The binder covers an arginine-rich patch of helix, strand and loop on its target, a bacterial RelE/ParE family toxin from a type II toxin-antitoxin system.

Target sequence: MKVLWHGEARAEANAATAFYNEKQPGLAQRFLDDLEEALRRIRRHPQAYRQMDGEIRKCRVAHFPYGVIYRVRPDFIEVIAVMHLRRSPGYWEQRA

Starting design, a helical minibinder of 90 residues: QFSPKEEEEKLIYYSQLFYNKKGKPRRKKAIEFLNALLEKGILTQAQVDFFIEEVNNAKSLGIYIAVVGEVLDAAVGAGGFKAAIDYLDQ

Structure prediction before any mutation:
């Protein structure tokens, strides 16, 4: 099952990567690796993770305070946001 | 009702009950909690079976903590977080 990204979700992943790149060497790559692992977990079991609103779900990124906001479509997984976990959910509702 | 920040803070706090001060997972306690969530109707049998497998197969402390975090987050999504943490506060 392929993964399709909202442009705004891609921008959020890029912003988080840039933030961690400024923190210390190698941290951005660890974030990207753990983000990719979260996407693999979603593909393996799309229905296991927390429901947010209707069909929209959240899967946590390991070691970092981020979650992947996603929805299961018939033929693909739609990544709606890469959200910091202390942020109010809902700002991404207009993307869905 | 908790704000998203308060939810995350409580999730982090309660996740710490599932490993000791040396970082050793308390897998039996995590499985007992999952079975309690099933019994309370907060999680489905399919979710509990999946999370028990993930608890048992976590390769590192970091992955184990993430799995426990997902269990608590699934309880939030099911509307059962208060009942879940009341169980843990006993």
């Amino acid at each position: 099952m392929k993964v399709l990204w909202h442009g705004e979700a891609r921008a959020e992943a890029n912003a988080a990567t840039a933030f961690y790149n400024e923190k210390q060497p190698g941290l951005a790559q660890r974030f990207l690796d753990d983000l990719e692992e979260a996407l693999r977990r979603i593909r393996r079991h799309p229905q296991a993770y927390r429901q947010m609103d209707g069909e929209i779900r959240k899967c946590r990124v390991a070691h970092f305070p981020y979650g992947v906001i996603y929805r299961v479509r018939p033929d693909f997984i739609e990544v709606i946001a890469v959200m910091h976990l202390r942020r109010s959910p809902g700002y991404w509702e207009q993307r869905a | 009702q908790f704000s998203p920040k308060e939810e995350e803070e409580k999730l982090i706090y309660y996740s710490q009950l599932f490993y000791n001060k040396k970082g050793k997972p308390r897998r039996k306690k995590a499985i007992e909690f999952l079975n309690a969530l099933l019994e309370k109707g907060i999680l489905t049998q399919a979710q509990v079976d999946f999370f028990i497998e993930e608890v048992n197969n976590a390769k590192s402390l970091g992955i184990y903590i993430a799995v426990v975090g997902e269990v608590l987050d699934a309880a939030v999504g099911a509307g059962g977080f208060k009942a879940a943490i009341d169980y843990l506060d006993q």

All structures and binding outcomes here are computed, not measured. Residues belong to the binder unless marked as the target's.

In trial 1, F51I replaces a helix 3 phenylalanine that grazes target A48. Would the variant bind less well than the starting design?

Prediction: Yes, far less well. No reliable bound arrangement emerges. The aromatic ring may support the interface or the binder's fold, though its slight contact does not explain so large a loss.

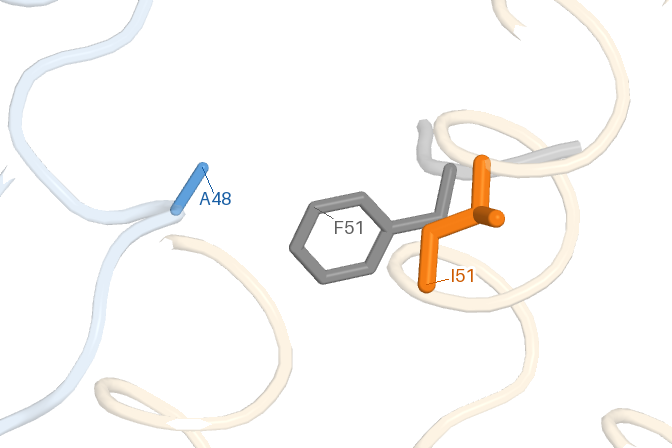
F51I beside target A48, with the old side chain gray, the new one orange and target residues blue. These views use one predicted model apiece and draw its polar contacts as dashes; some don't hold up in repeat predictions, and the text doesn't count them.

Trial 2 alters P4, which rests on target P89, along with I12 and Q47, which skim target R86 and A48 respectively. Does P4I+I12R+Q47L favour binding or disfavour it?

Prediction: Disfavours it strongly, leaving the binder's placement uncertain. Losing proline's rigid shape or putting arginine near target R86 could be responsible.

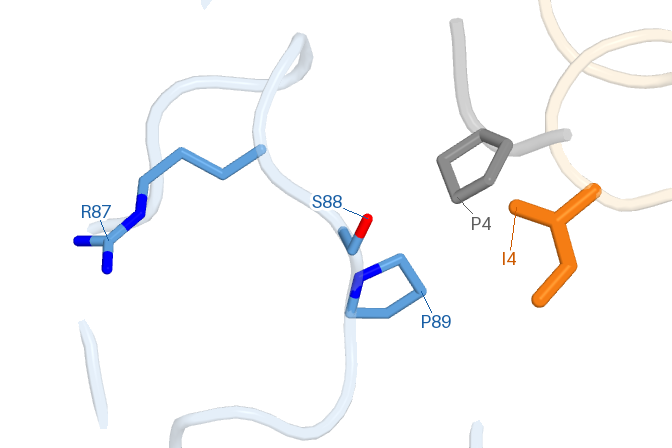
P4I with target R87, S88 and P89.

Trial 3 is Y13K+A66E+D89K. A66 in helix 4 lies against target A62, while the other two make no lasting target contact. Would one anticipate weaker binding than with the starting design?

Prediction: Yes, much weaker, with no dependable complex. Glutamate may be too large and polar for alanine's spot, though the lysines could also contribute.

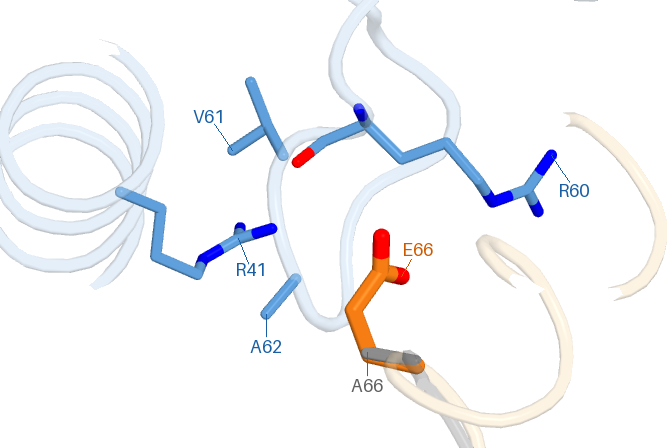
A66E with target R41, R60, V61 and A62.

Trial 4 changes L11 in helix 1, which leans on target R60. Is complex formation favoured or disfavoured by L11F?

Prediction: Neither, so leucine stays. Phenylalanine also meets target R60, suggesting either hydrophobic side chain serves. Q47 gains a hydrogen bond to the target backbone, while P4 and E8 lose some packing.

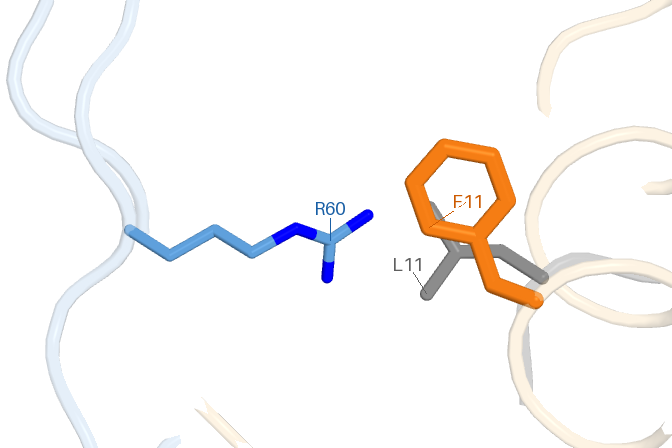
L11F beside target R60.

Trial 5 puts G62Y+E70L+D73I into helix 4. G62 brushes target H63. E70 contacts target Y49 and R60, hydrogen-bonding to the latter's backbone, and D73 forms salt bridges with target R50, K58 and R60. Would this variant bind less well than the starting design?

Prediction: Yes, far less well. It finds no convincing position, plausibly because hydrophobic side chains cannot replace the acids' interactions with this basic surface.

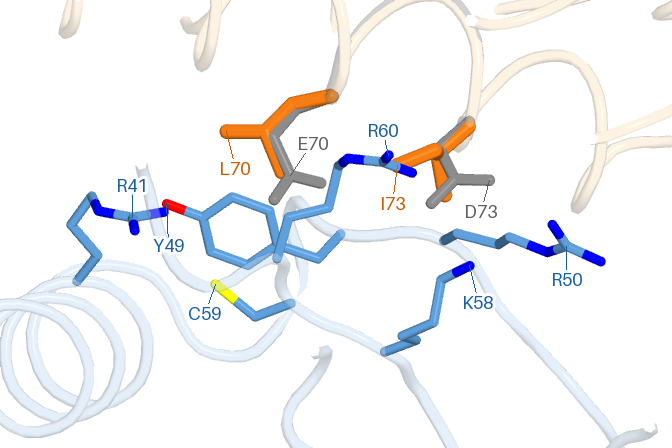
E70L+D73I with target Y49, R50, K58 and R60.

Before trial 6, E7 forms a salt bridge with target R50, N57 has no steady partner, and G69 just reaches target R60. Does E7Y+N57R+G69Q favour binding or disfavour it?

Prediction: Favours it, and this becomes the best design so far. Y7 only skims target R50 and R60, but Q69 settles against target R60, and R57 against target R44 despite their like charges. P4 shifts to target R86 and R87. Added packing may outweigh the salt bridges lost at E7 and D73, though no replacement is tested alone.

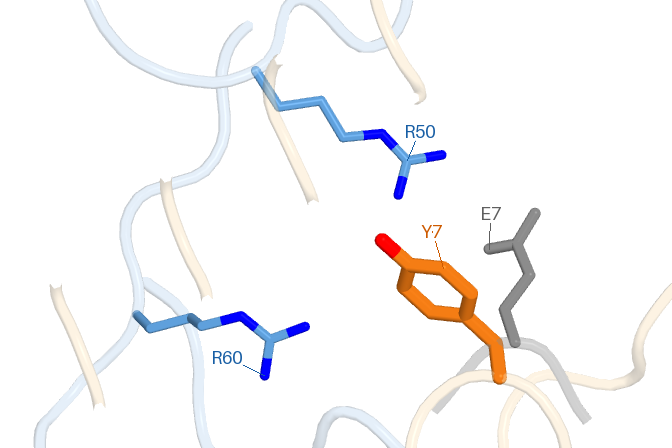
E7Y with target R50 and R60.

Trial 7 makes F50Y+F51N+R57V in helix 3. F50 covers target R44, H45, A48 and Y49, F51 shares the last two, and R57 meets target R44. Would one anticipate weaker binding than with the best design so far?

Prediction: Yes, much weaker, and no clear binding mode remains. As in trial 1, the ring of F51 is gone, making its loss a likely contributor.

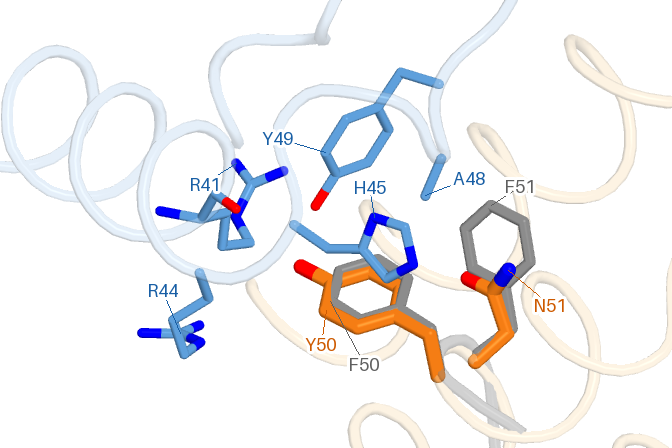
F50Y+F51N with target R44, H45, A48 and Y49.

Trial 8 involves E8, salt-bridged to target R60, I63, resting on target E37, and D73, salt-bridged to target K58 and R60. Is complex formation favoured or disfavoured by E8D+I63M+D73A?

Prediction: Strongly disfavoured, with no trustworthy placement. Shortening one acid and removing another probably weakens charge pairing around target R60. Methionine's part is unknown.

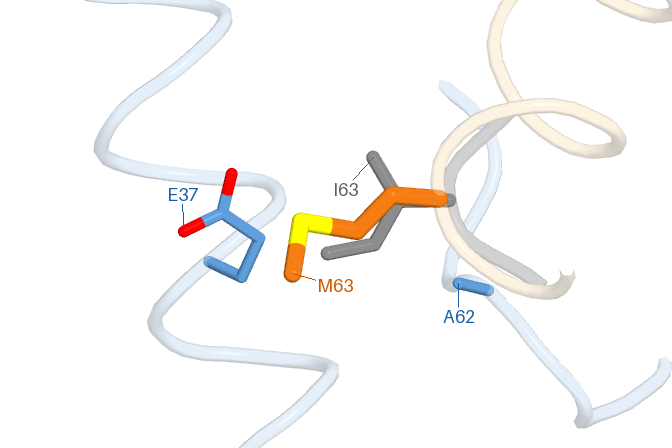
I63M with target E37 and A62.

Trial 9 is E8S+E9R+E70Y. E8 contacts target R60 and L85, E9 grazes target R86, and E70 sits against target Y49, C59 and R60. Would the variant bind less well than the best design so far?

Prediction: Yes, far less well, without a well-defined complex. Removing three acids and adding an arginine likely suits this positive surface poorly, and tyrosine may crowd position 70.

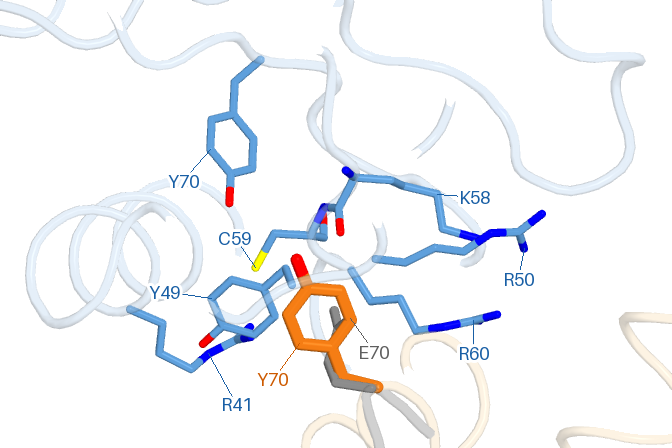
E70Y with target R41, Y49, C59 and R60.

Trial 10 changes A46, lightly touching target H45, R57, lying against target R44, and A74, skimming target A48 and R50. Does A46D+R57M+A74I favour binding or disfavour it?

Prediction: Favours it, and all three are carried forward. D46 hydrogen-bonds to target H45, and I74 packs against target Y49 and R50. M57 keeps contact with target R44, which gains a salt bridge from E53, while Y7 gains a hydrogen bond to target R50. Fuller packing, new polar contacts and less repulsion may all help.

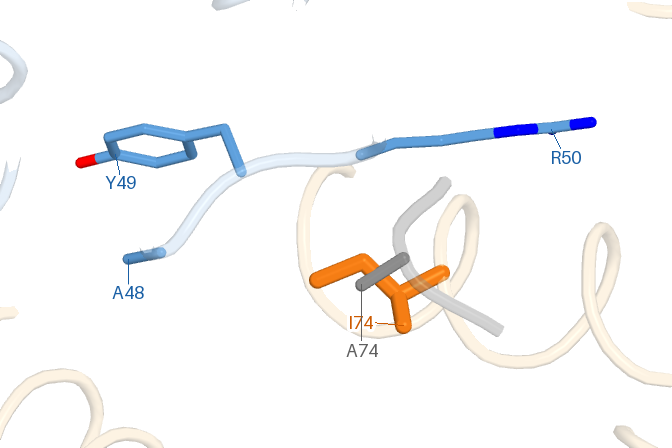
A74I with target A48, Y49 and R50.

In trial 11, E70D shortens the acid that touches target Y49, C59 and R60. Would one anticipate weaker binding than with the best design so far?

Prediction: No, one would anticipate better binding, and D70 is kept. It retains the packing against target Y49 and R60 and the backbone hydrogen bond, and adds a salt bridge with target R41. D73 regains its bridge to target R60. The shorter side chain seems to fit better among these arginines.

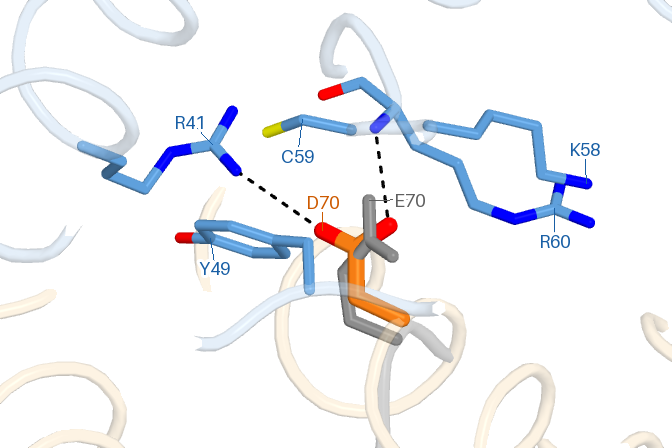
E70D with target R41, Y49, C59 and R60.

Trial 12 replaces D46, the hydrogen-bond partner of target H45. Is complex formation favoured or disfavoured by D46T?

Prediction: Neither, and aspartate stays. Threonine packs against the same histidine, suggesting that this hydrogen bond is dispensable.

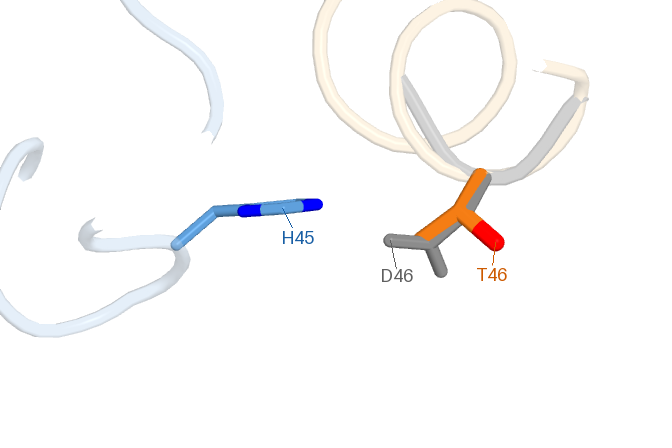
D46T beside target H45.

Trial 13 is F50Q+G62S+D70L. F50 covers target R44, H45, A48 and Y49, G62 brushes target A62 and H63, and D70 engages target R41, Y49 and R60. Would the variant bind less well than the best design so far?

Prediction: Yes, far less well, and its position is unresolved. Leucine can form neither the salt bridge nor the hydrogen bond of D70, a plausible cause that echoes trials 5 and 9.

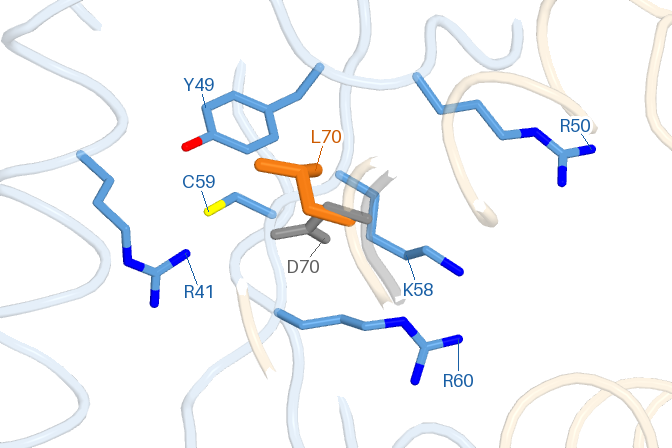
D70L with target R41, Y49 and R60.

Trial 14 changes only F50, whose ring spans target R44, H45, A48 and Y49. Does F50D favour binding or disfavour it?

Prediction: Neither, it seems, so F50 stays. Aspartate hydrogen-bonds to target H45, as does E54, which gives up its salt bridge with target R44. New polar contacts may compensate for the lost ring.

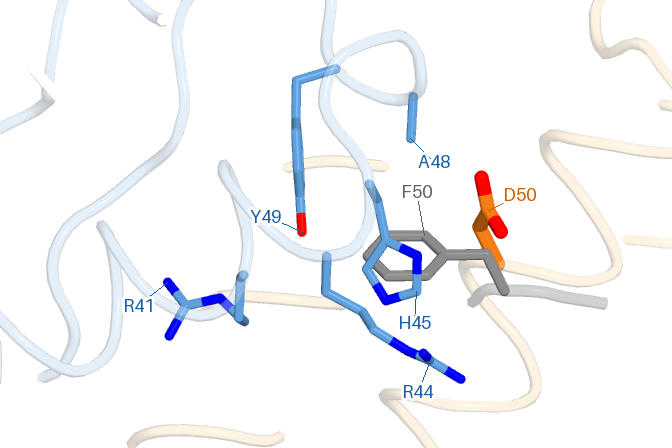
F50D with target R44, H45, A48 and Y49.

Trial 15 is F50Y+D70E+I74A. All three old residues touch target Y49, with F50 also on target H45, D70 bridging to target R41 and I74 against target R50. Would one anticipate weaker binding than with the best design so far?

Prediction: Yes, much weaker. Y50 keeps the ring's contacts and hydrogen-bonds to target Y49, and E70 keeps the salt bridge. A74, however, scarcely reaches the target, and Y7 loses its hydrogen bond. Undoing two retained replacements probably matters, although tyrosine's effect is not isolated.

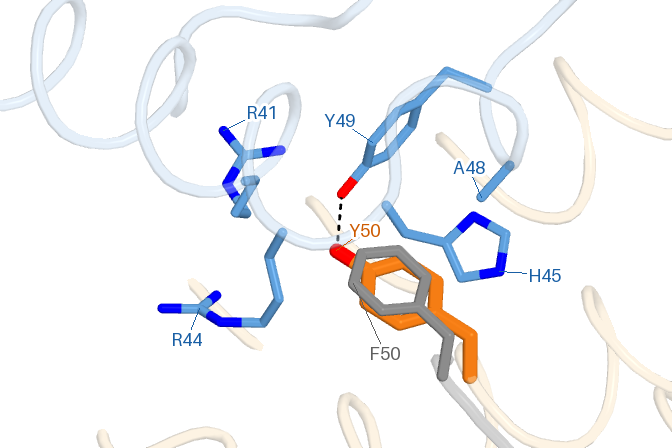
F50Y with target R44, H45, A48 and Y49.

Trial 16 concerns E54 in helix 3, which bridges to target R40 and R44, rests on target R41 and lies near the like-charged target E37. Is complex formation favoured or disfavoured by E54L?

Prediction: Neither, and E54 stays. Leucine still contacts target R41, though D70 loses its salt bridge there. Relief from repulsion may offset the lost charge pairs.

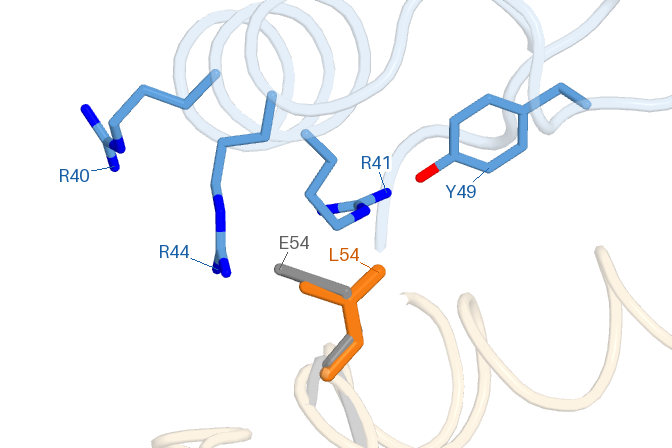
E54L with target R40, R41, R44 and Y49.

Trial 17 is P4E+F50W+I74V. P4 lies along target R86, R87 and S88, F50 covers target R44, H45, A48 and Y49, and I74 meets target Y49 and R50. Would the variant bind less well than the best design so far?

Prediction: No, about as well, and it is not adopted. E4 only skims the target loop, W50 hydrogen-bonds to target H45 and contacts target Q47 and A48, and V74 keeps isoleucine's partners. Valine appears large enough to preserve that packing.

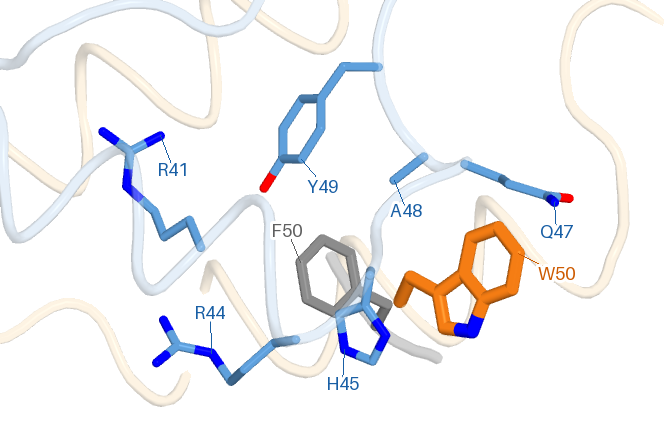
F50W with target H45, Q47 and A48.

The overall best comes from trial 11. It carries E7Y+A46D+N57M+G69Q+E70D+A74I and is predicted to bind far better than the start.

Final sequence: QFSPKEYEEKLIYYSQLFYNKKGKPRRKKAIEFLNALLEKGILTQDQVDFFIEEVNMAKSLGIYIAVVQDVLDIAVGAGGFKAAIDYLDQ

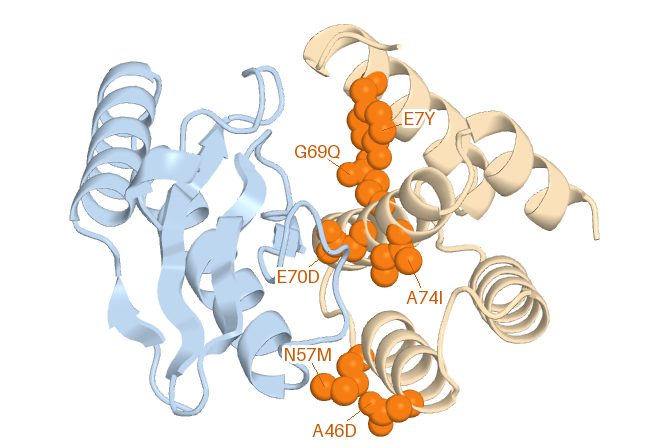
The final complex, with the target pale blue, the binder pale orange and side chains that differ from the start as orange spheres.

The predictions favour a binder that combines acids for the target's basic residues with hydrophobic packing around target Y49. In helix 4, that means aspartate over glutamate at 70, an acid at 73 for target K58 and R60, and isoleucine or valine at 74. They also favour keeping phenylalanine at 51, against target A48 and Y49, and glutamate at 8, beside target R60. Of these preferences, only F51 over isoleucine and D70 over glutamate rest on single replacements.

Positions 11, 46, 50 and 54 are more forgiving, individually accepting phenylalanine, threonine, aspartate and leucine respectively. The predictions argue against removing the ring at 51 and, from combined replacements, against stripping the acids around target R60, putting a larger charged residue at 66 or adding positive charge near target R86.